Researcher: The target is a GreA/GreB family elongation factor from Paenibacillus: MNRSLDASIATSLIEQLVFFDEQRQSLLERFYPDHHRDRRRIEQLMNRYRNRLEQIIAGNNTNTLEHTVLIGSYVKVRNEEDGTMESYCLVLPDDANMEEHCISFLSPIGQELLLSDKGQTITVQTPAGSYQLIVAEIDFHLPA

The starting design is an 84-residue minibinder: SEEELEEVIEEIIEMLRDRLPPELNKRIRRLYAQFKQVGILERFAKLLVRILKEYREENPGEDFDFDEDDIEYFENLIEEVLSQ

Co-folded model of the target and the binder:
């Protein structure tokens, strides 16, 4: 059963769309300047996110908020190796706060979480190897 | 004025109606409705131009009847209203 986006949520998502439409270049220059080996990959990630925001806003329904990780999502993940649960809030880089478990969408875990679906397994790469997390719960929170 | 910007945007959407694929027209109209409801049509005008430019760049083999001159014309219409 799909329900229309709440006006406050719709406004928040539209503000994100405007941010990525207007501020993408500035964000890239700050973290992934020209010649950075990851610049193209991050540009593609930002473009995919912007395009998905357009689709969500145009679709005007809340189903996506429970099923796909967005910036502003509170996400519970299960570590496949030991079954432990971890919680993250996905945010813009300037809003990262480890005490609140708020991680930037540009962090290694954040990049894999962004646009992942509920029930999806994501793989996080570390120098010590890779590990897998299952996206167990997704809830969207308006900014504080 | 906001009314003038609304009129220009609606004129642009009407001019594009037969020049874009039905799915893109539907998306543009739905986005317009959302931005209008929130009250930020200036930002929709900028978004619309970007959507059109990207669509042409990503679909060079498509048979759609608008070009860079059309986009420039739309930009000029929007700029004229915003500069008042």
């Amino acid at each position: 059963m799909n329900r229309s986006l709440d006006a406050s949520i719709a406004t928040s998502l539209i503000e994100q769309l405007v941010f990525f439409d207007e501020q993408r270049q500035s964000l890239l220059e700050r973290f992934y300047p020209d010649h950075h080996r990851d610049r193209r990959r991050i540009e593609q990630l930002m473009n995919r996110y912007r395009n998905r925001l357009e689709q969500i806003i145009a679709g005007n329904n809340t189903n996506t908020l429970e099923h796909t990780v967005l910036i502003g999502s509170y996400v519970k993940v299960r570590n496949e190796e030991d079954g432990t649960m971890e919680s993250y809030c996905l945010v813009l880089p300037d809003d990262a706060n480890m005490e609140e478990h708020c991680i930037s969408f540009l962090s290694p875990i954040g990049q894999e979480l962004l646009l992942s679906d509920k029930g999806q397994t994501i793989t996080v790469q570390t120098p010590a190897g890779s590990y897998q997390l299952i996206v167990a719960e997704i809830d969207f929170h308006l900014p504080a | 004025s906001e009314e003038e910007l609304e009129e220009v945007i609606e004129e642009i959407i009407e001019m594009l109606r037969d020049r874009l694929p039905p799915e893109l027209n539907k998306r543009i109209r739905r986005l317009y409705a959302q931005f209008k409801q929130v009250g930020i049509l200036e930002r929709f005008a900028k978004l619309l131009v970007r959507i059109l430019k990207e669509y042409r760049e990503e679909n060079p083999g498509e048979d759609f009847d608008f070009d860079e001159d059309d986009i420039e014309y739309f930009e000029n219409l929007i700029e004229e209203v915003l500069s008042q």

Where does it sit?

Modeller: Its second and third helices cover a mostly helical site, where the target's hydrophobic I14, L17, V18, I57 and A58 lie beside its charged D21, R50 and E54. All structures and outcomes here are computed, with nothing measured experimentally.

Researcher: Binder L47 only grazes target L17, D21 and E54. Is L47F enhancing, neutral or detrimental for affinity?

Modeller: Detrimental, by prediction. No reliable pose emerges, though the ring may be too bulky here.

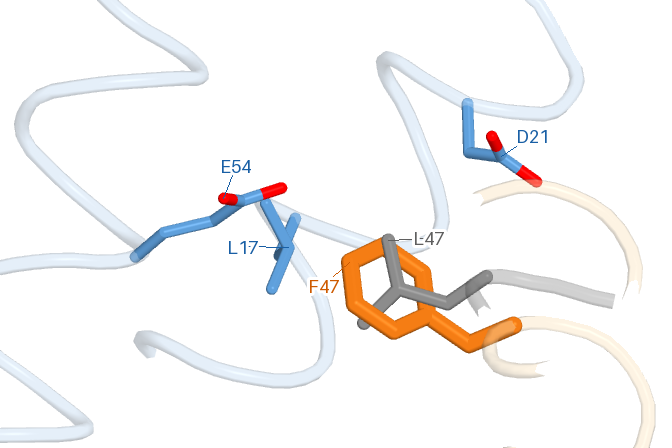
L47F beside target L17, D21 and E54, with the old side chain gray, the new one orange and target residues blue. These views use one predicted model apiece and draw its polar contacts as dashes; the text counts only contacts that most of the models share.

Researcher: Binder L31 rests against target E54, I57 and A58. What's the verdict on L31V?

Modeller: Unfavourable, with far weaker predicted binding. The mutant cannot be placed confidently; valine may be too short to reach that surface.

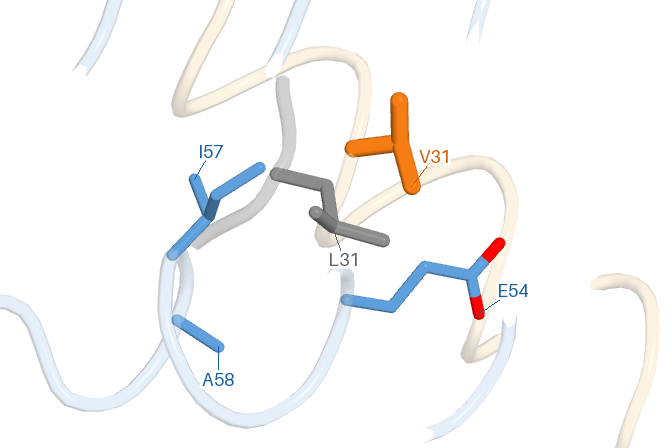
L31V with target E54, I57 and A58.

Researcher: Binder R50 forms salt bridges with target D21 and E54, near the target's own R50. Does R50E improve binding, or is it a liability?

Modeller: It's a severe predicted liability. The pose is uncertain, but reversing the charge probably turns attraction to those carboxylates into repulsion.

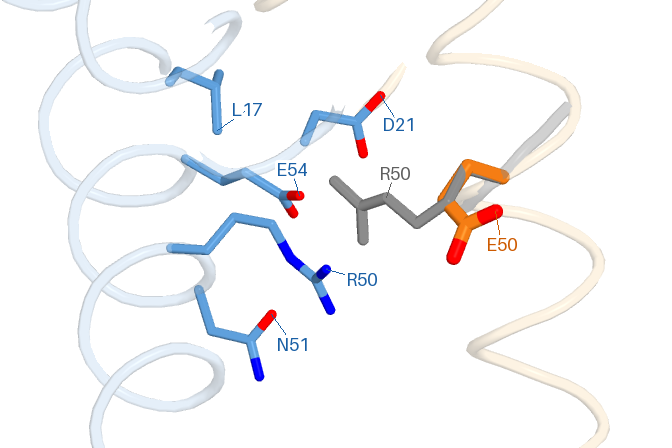
R50E laid onto the earlier pose, with target D21, R50 and E54.

Researcher: Binder E54 pairs with target R50. Would E54H hurt binding?

Modeller: Yes, it's predicted to hurt. There is no dependable pose, and histidine presumably cannot replace the negative charge facing that arginine.

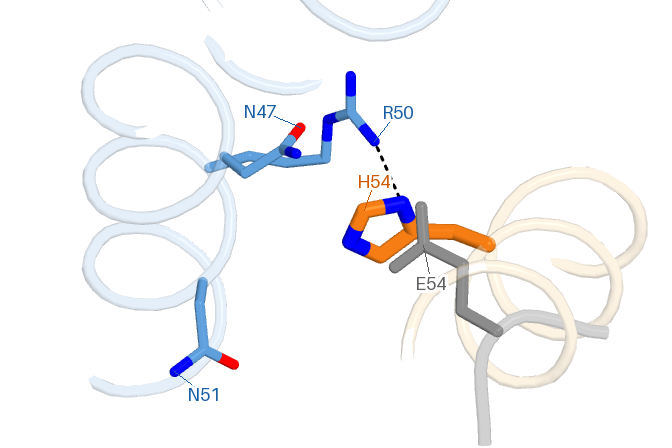
E54H near target N47, R50 and N51.

Researcher: Binder R30, in helix 2, leans on target A58. How would you classify R30G?

Modeller: Strongly enhancing for predicted affinity, so this mutant becomes the incumbent, the best design so far and the basis for further substitutions. Glycine hardly reaches target A58, and the contacts don't explain the gain.

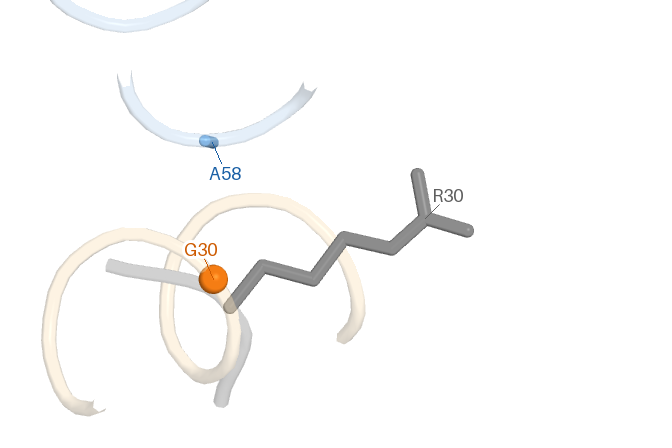
R30G beside target A58.

Researcher: Binder A33 in helix 2, K53 in helix 3 and loop residue D65 make no steady target contact. What's the verdict on A33P, K53R and D65K together?

Modeller: Very unfavourable for modelled binding. The new residues don't engage either, while binder L31 loses target A58 and binder I51 loses target E54. Proline may distort helix 2, but its effect isn't isolated.

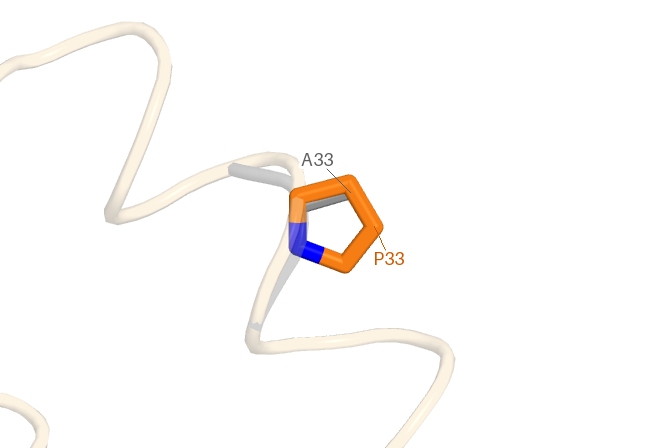
A33P, with no target residue near enough to draw.

Researcher: Back to binder L31, against target E54, I57 and A58. Is L31Y an improvement or a liability?

Modeller: A major liability in the prediction, with no trustworthy pose. Since smaller valine also fares badly, this spot seems to need leucine's size and shape.

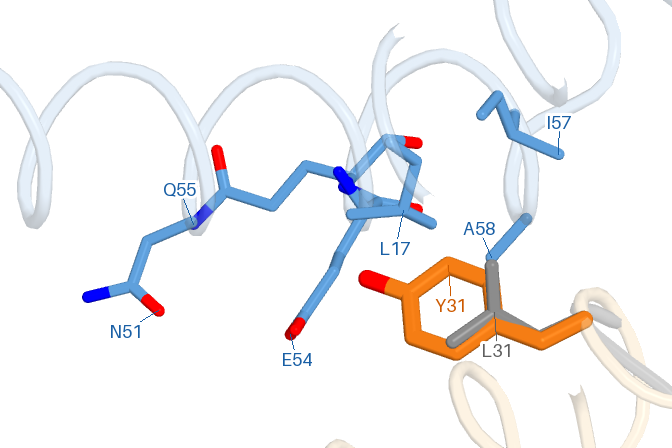
L31Y laid onto the earlier pose, with target E54, I57 and A58.

Researcher: Binder Q34, in helix 2, touches target I57. Would Q34H hurt?

Modeller: Yes, weaker binding is expected. Histidine lies against target I14 and I57 and hydrogen-bonds to the latter's backbone, so the contacts leave the loss unexplained.

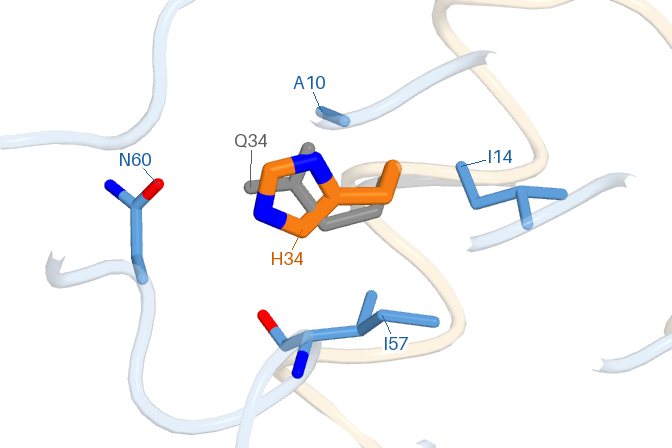
Q34H among target A10, I14, I57 and N60.

Researcher: Binder R43, in helix 3, lies against target V18 and forms a salt bridge with target E22. How does R43K classify?

Modeller: As enhancing predicted affinity, and it joins R30G in the incumbent. Lysine keeps the same contacts, so the reason is unclear; perhaps its smaller charged tip fits more easily.

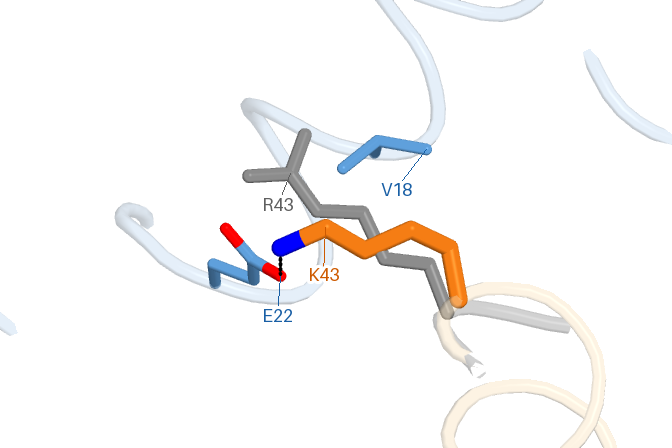
R43K with target V18 and E22.

Researcher: Binder R27, in helix 2, makes a salt bridge with target E54. Your verdict on R27Y?

Modeller: Unfavourable, with weaker computed binding. Tyrosine hydrogen-bonds to target E54 and also touches target Q55 and A58. Binder V38 and I40 gain target T11 and I14 respectively, while binder I51 loses target E54. The added packing apparently cannot repay the lost charge pair.

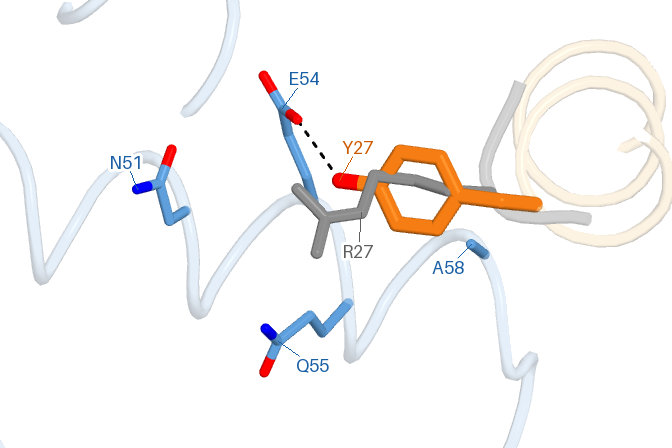
R27Y beside target N51, E54, Q55 and A58.

Researcher: Binder Q34 now touches target I57 and N60. Does Q34N help, or is it a liability?

Modeller: Neither; it's predicted to be neutral, and glutamine stays. The shorter asparagine loses target N60 but keeps target I57 and hydrogen-bonds to its backbone, possibly an even trade.

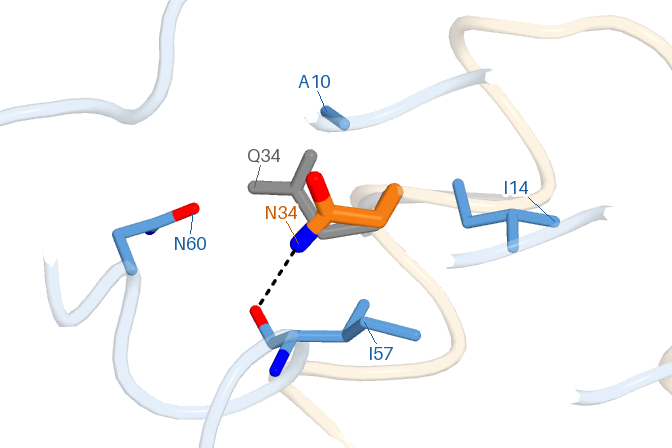
Q34N among target A10, I14, I57 and N60.

Researcher: Binder R19, in helix 1, has no steady contact, K43 meets target V18 and E22, and binder L47 meets target L17 and D21. Would R19K, K43R and L47I together hurt?

Modeller: No, the prediction shows no real effect, so the incumbent stands. Those positions keep their contact patterns, and binder V38 gains target T11. The other substitutions might offset the return to arginine.

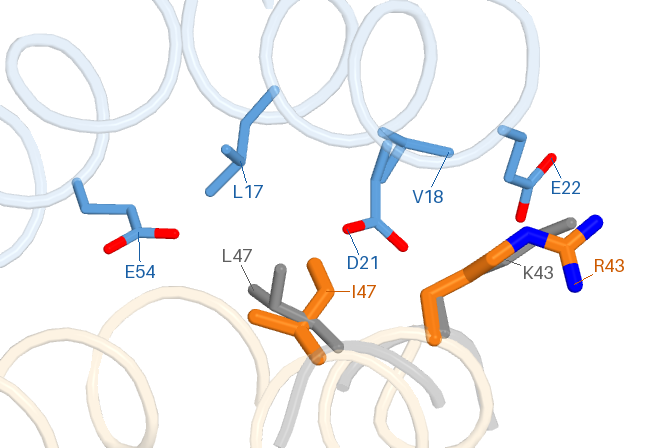
K43R and L47I with target L17, V18, D21 and E22.

Researcher: Binder F35, in helix 2, covers target I14, L17 and V18. Is F35L enhancing, neutral or detrimental?

Modeller: Highly detrimental to predicted affinity. Leucine reaches only target I14, and binder K43 loses its packing against target E22. The broad ring is probably needed to span this hydrophobic patch.

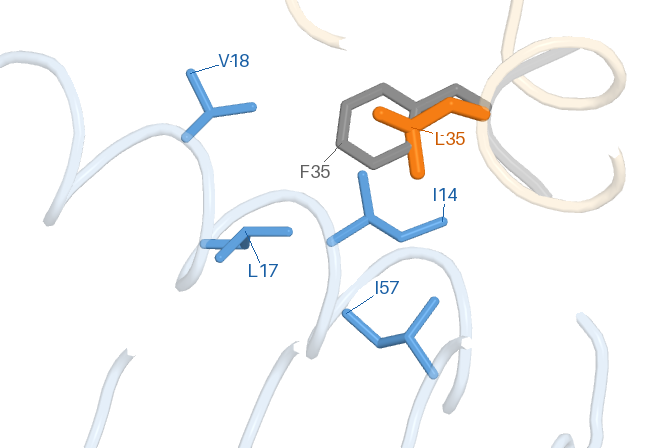
F35L with target I14, L17, V18 and I57.

Researcher: And the verdict on F35I, replacing the same ring over the same patch?

Modeller: Unfavourable, with much weaker modelled binding. Isoleucine also retains only target I14, suggesting that hydrophobicity without reach is insufficient.

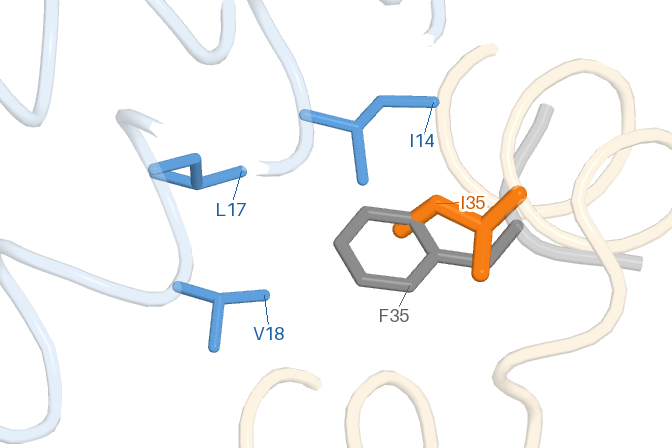
F35I with target I14, L17 and V18.

Researcher: In the incumbent, binder R50 pairs with target D21. Does R50K improve binding, or is it a liability?

Modeller: It's a predicted liability. Lysine keeps that salt bridge and hydrogen-bonds to the backbone of target D21, while binder E58 gains a bridge to target R50. These contacts don't account for the loss, though arginine's broader charged group may suit the site better.

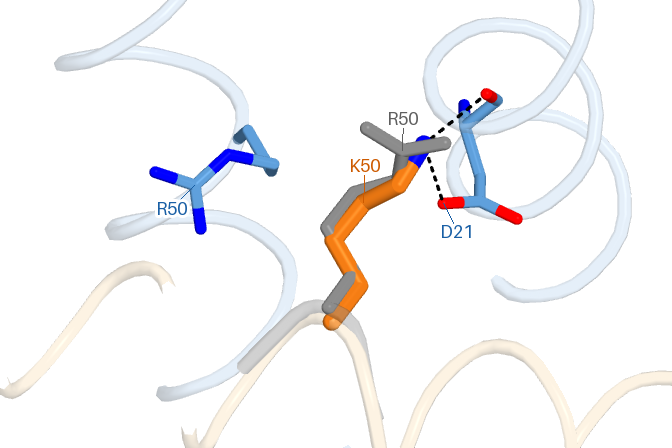
R50K beside target D21 and R50.

Researcher: Binder E2 in helix 1 and Q37 in helix 2 lack steady contacts, while L47 touches target L17 and D21. Would E2D, Q37R and L47I together hurt?

Modeller: No, they're predicted to help, and all enter the incumbent. Binder D2 stays unengaged, R37 hydrogen-bonds to the backbone of target L5, and binder I47 keeps leucine's partners. Binder R27 gains a hydrogen bond to target N51, and binder V38 and I40 pick up target T11 and I14 respectively. The wider footprint may explain it, but no single substitution can take the credit.

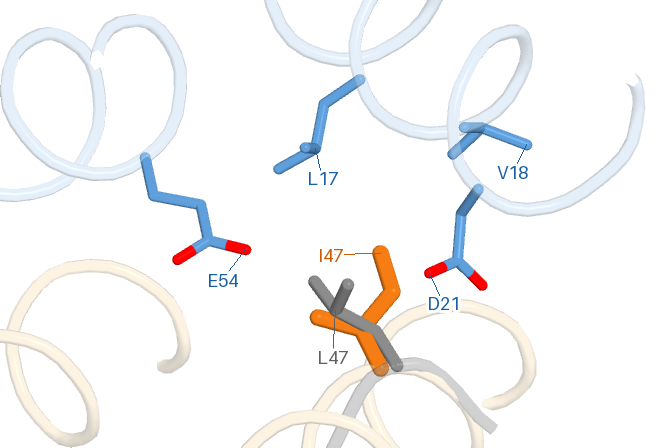
L47I with target L17, V18, D21 and E54.

Researcher: Binder F74, in helix 4, has no lasting target contact. How would you classify F74Y?

Modeller: Neutral for computed affinity, so it isn't kept. Tyrosine doesn't engage the target either, which probably explains the indifference.

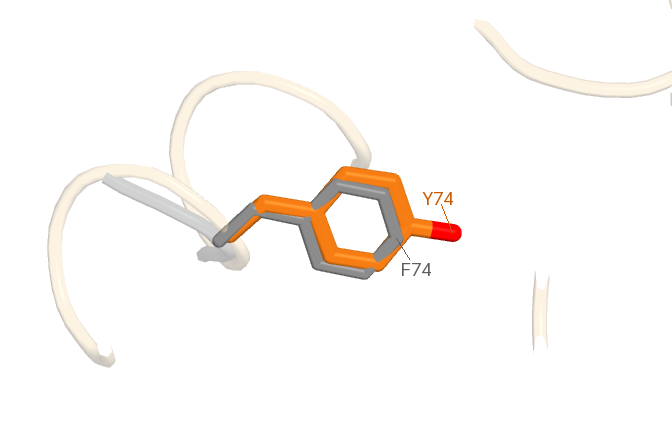
F74Y, with no target residue within drawing range.

Researcher: Binder Q34 touches target I57 and N60, binder R37 bonds to target L5, and binder K43 meets target V18 and E22. What's the verdict on Q34K, R37K and K43F together?

Modeller: Unfavourable, with far weaker binding predicted. Binder K34 touches target I57 and bonds to its backbone, binder K37 has no steady partner, and F43 keeps only target V18. Binder R27, F35 and I47 also lose target N51, V18 and D21 respectively. Losing the salt bridge and the loop hydrogen bond plausibly matters, but the effects can't be separated.

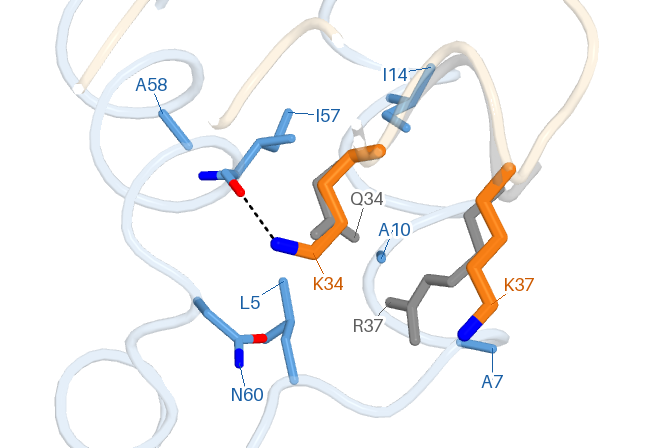
Q34K and R37K near target L5, I14, I57 and N60.

Researcher: Binder I40, in helix 3, touches target I14. Does I40F improve binding, or is it a liability?

Modeller: It improves predicted binding and is kept. Phenylalanine spreads across target T11, I14 and E15. That coverage seems to outweigh binder F35 losing target V18 and binder V38 losing target T11 and I14.

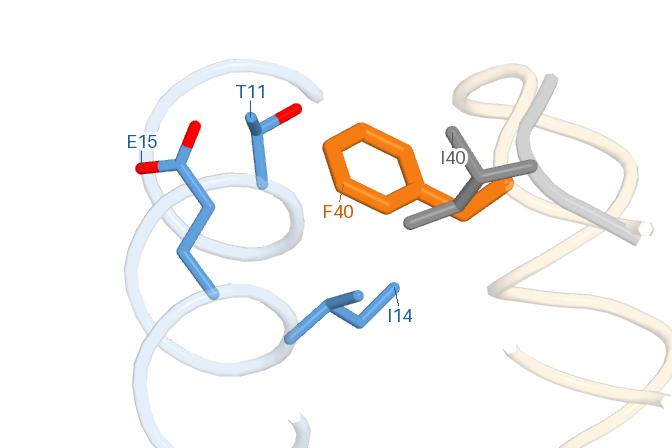
I40F with target T11, I14 and E15.

Researcher: Which design is best overall?

Modeller: That last mutant, carrying E2D, R30G, Q37R, I40F, R43K and L47I. Its interface is confidently modelled, and its predicted binding is far better than the starting design's.

Its sequence is: SDEELEEVIEEIIEMLRDRLPPELNKRIRGLYAQFKRVGFLEKFAKILVRILKEYREENPGEDFDFDEDDIEYFENLIEEVLSQ

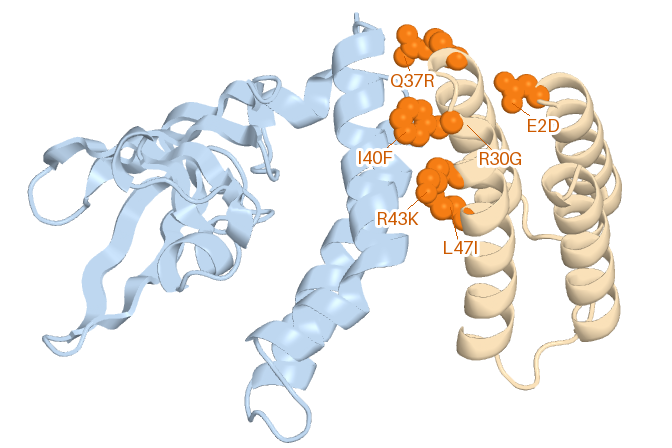
The final complex, with the target pale blue, the binder pale orange and side chains that differ from the start as orange spheres.

Researcher: So what does this target want from a binder?

Modeller: The predictions favour closely fitted hydrophobic side chains: leucine at binder position 31 against target E54, I57 and A58, phenylalanine at 35 over target I14 and L17, and phenylalanine at 40 across target T11, I14 and E15. Binder position 47 accommodates leucine or isoleucine.

Around these, they favour complementary charges: arginines at binder positions 27 and 50 facing target E54 and D21, lysine at 43 for target E22, and glutamate at 54 for target R50. Binder position 34 suits an amide, glycine is favoured at 30 for unclear reasons, and arginine at 37 reaches a target loop, though its benefit is never isolated.

They argue against resizing binder L31, shrinking F35, putting phenylalanine at 47 or histidine at 34, removing or reversing the paired charges, and probably placing proline in helix 2. Extra contacts alone do not ensure better predicted binding.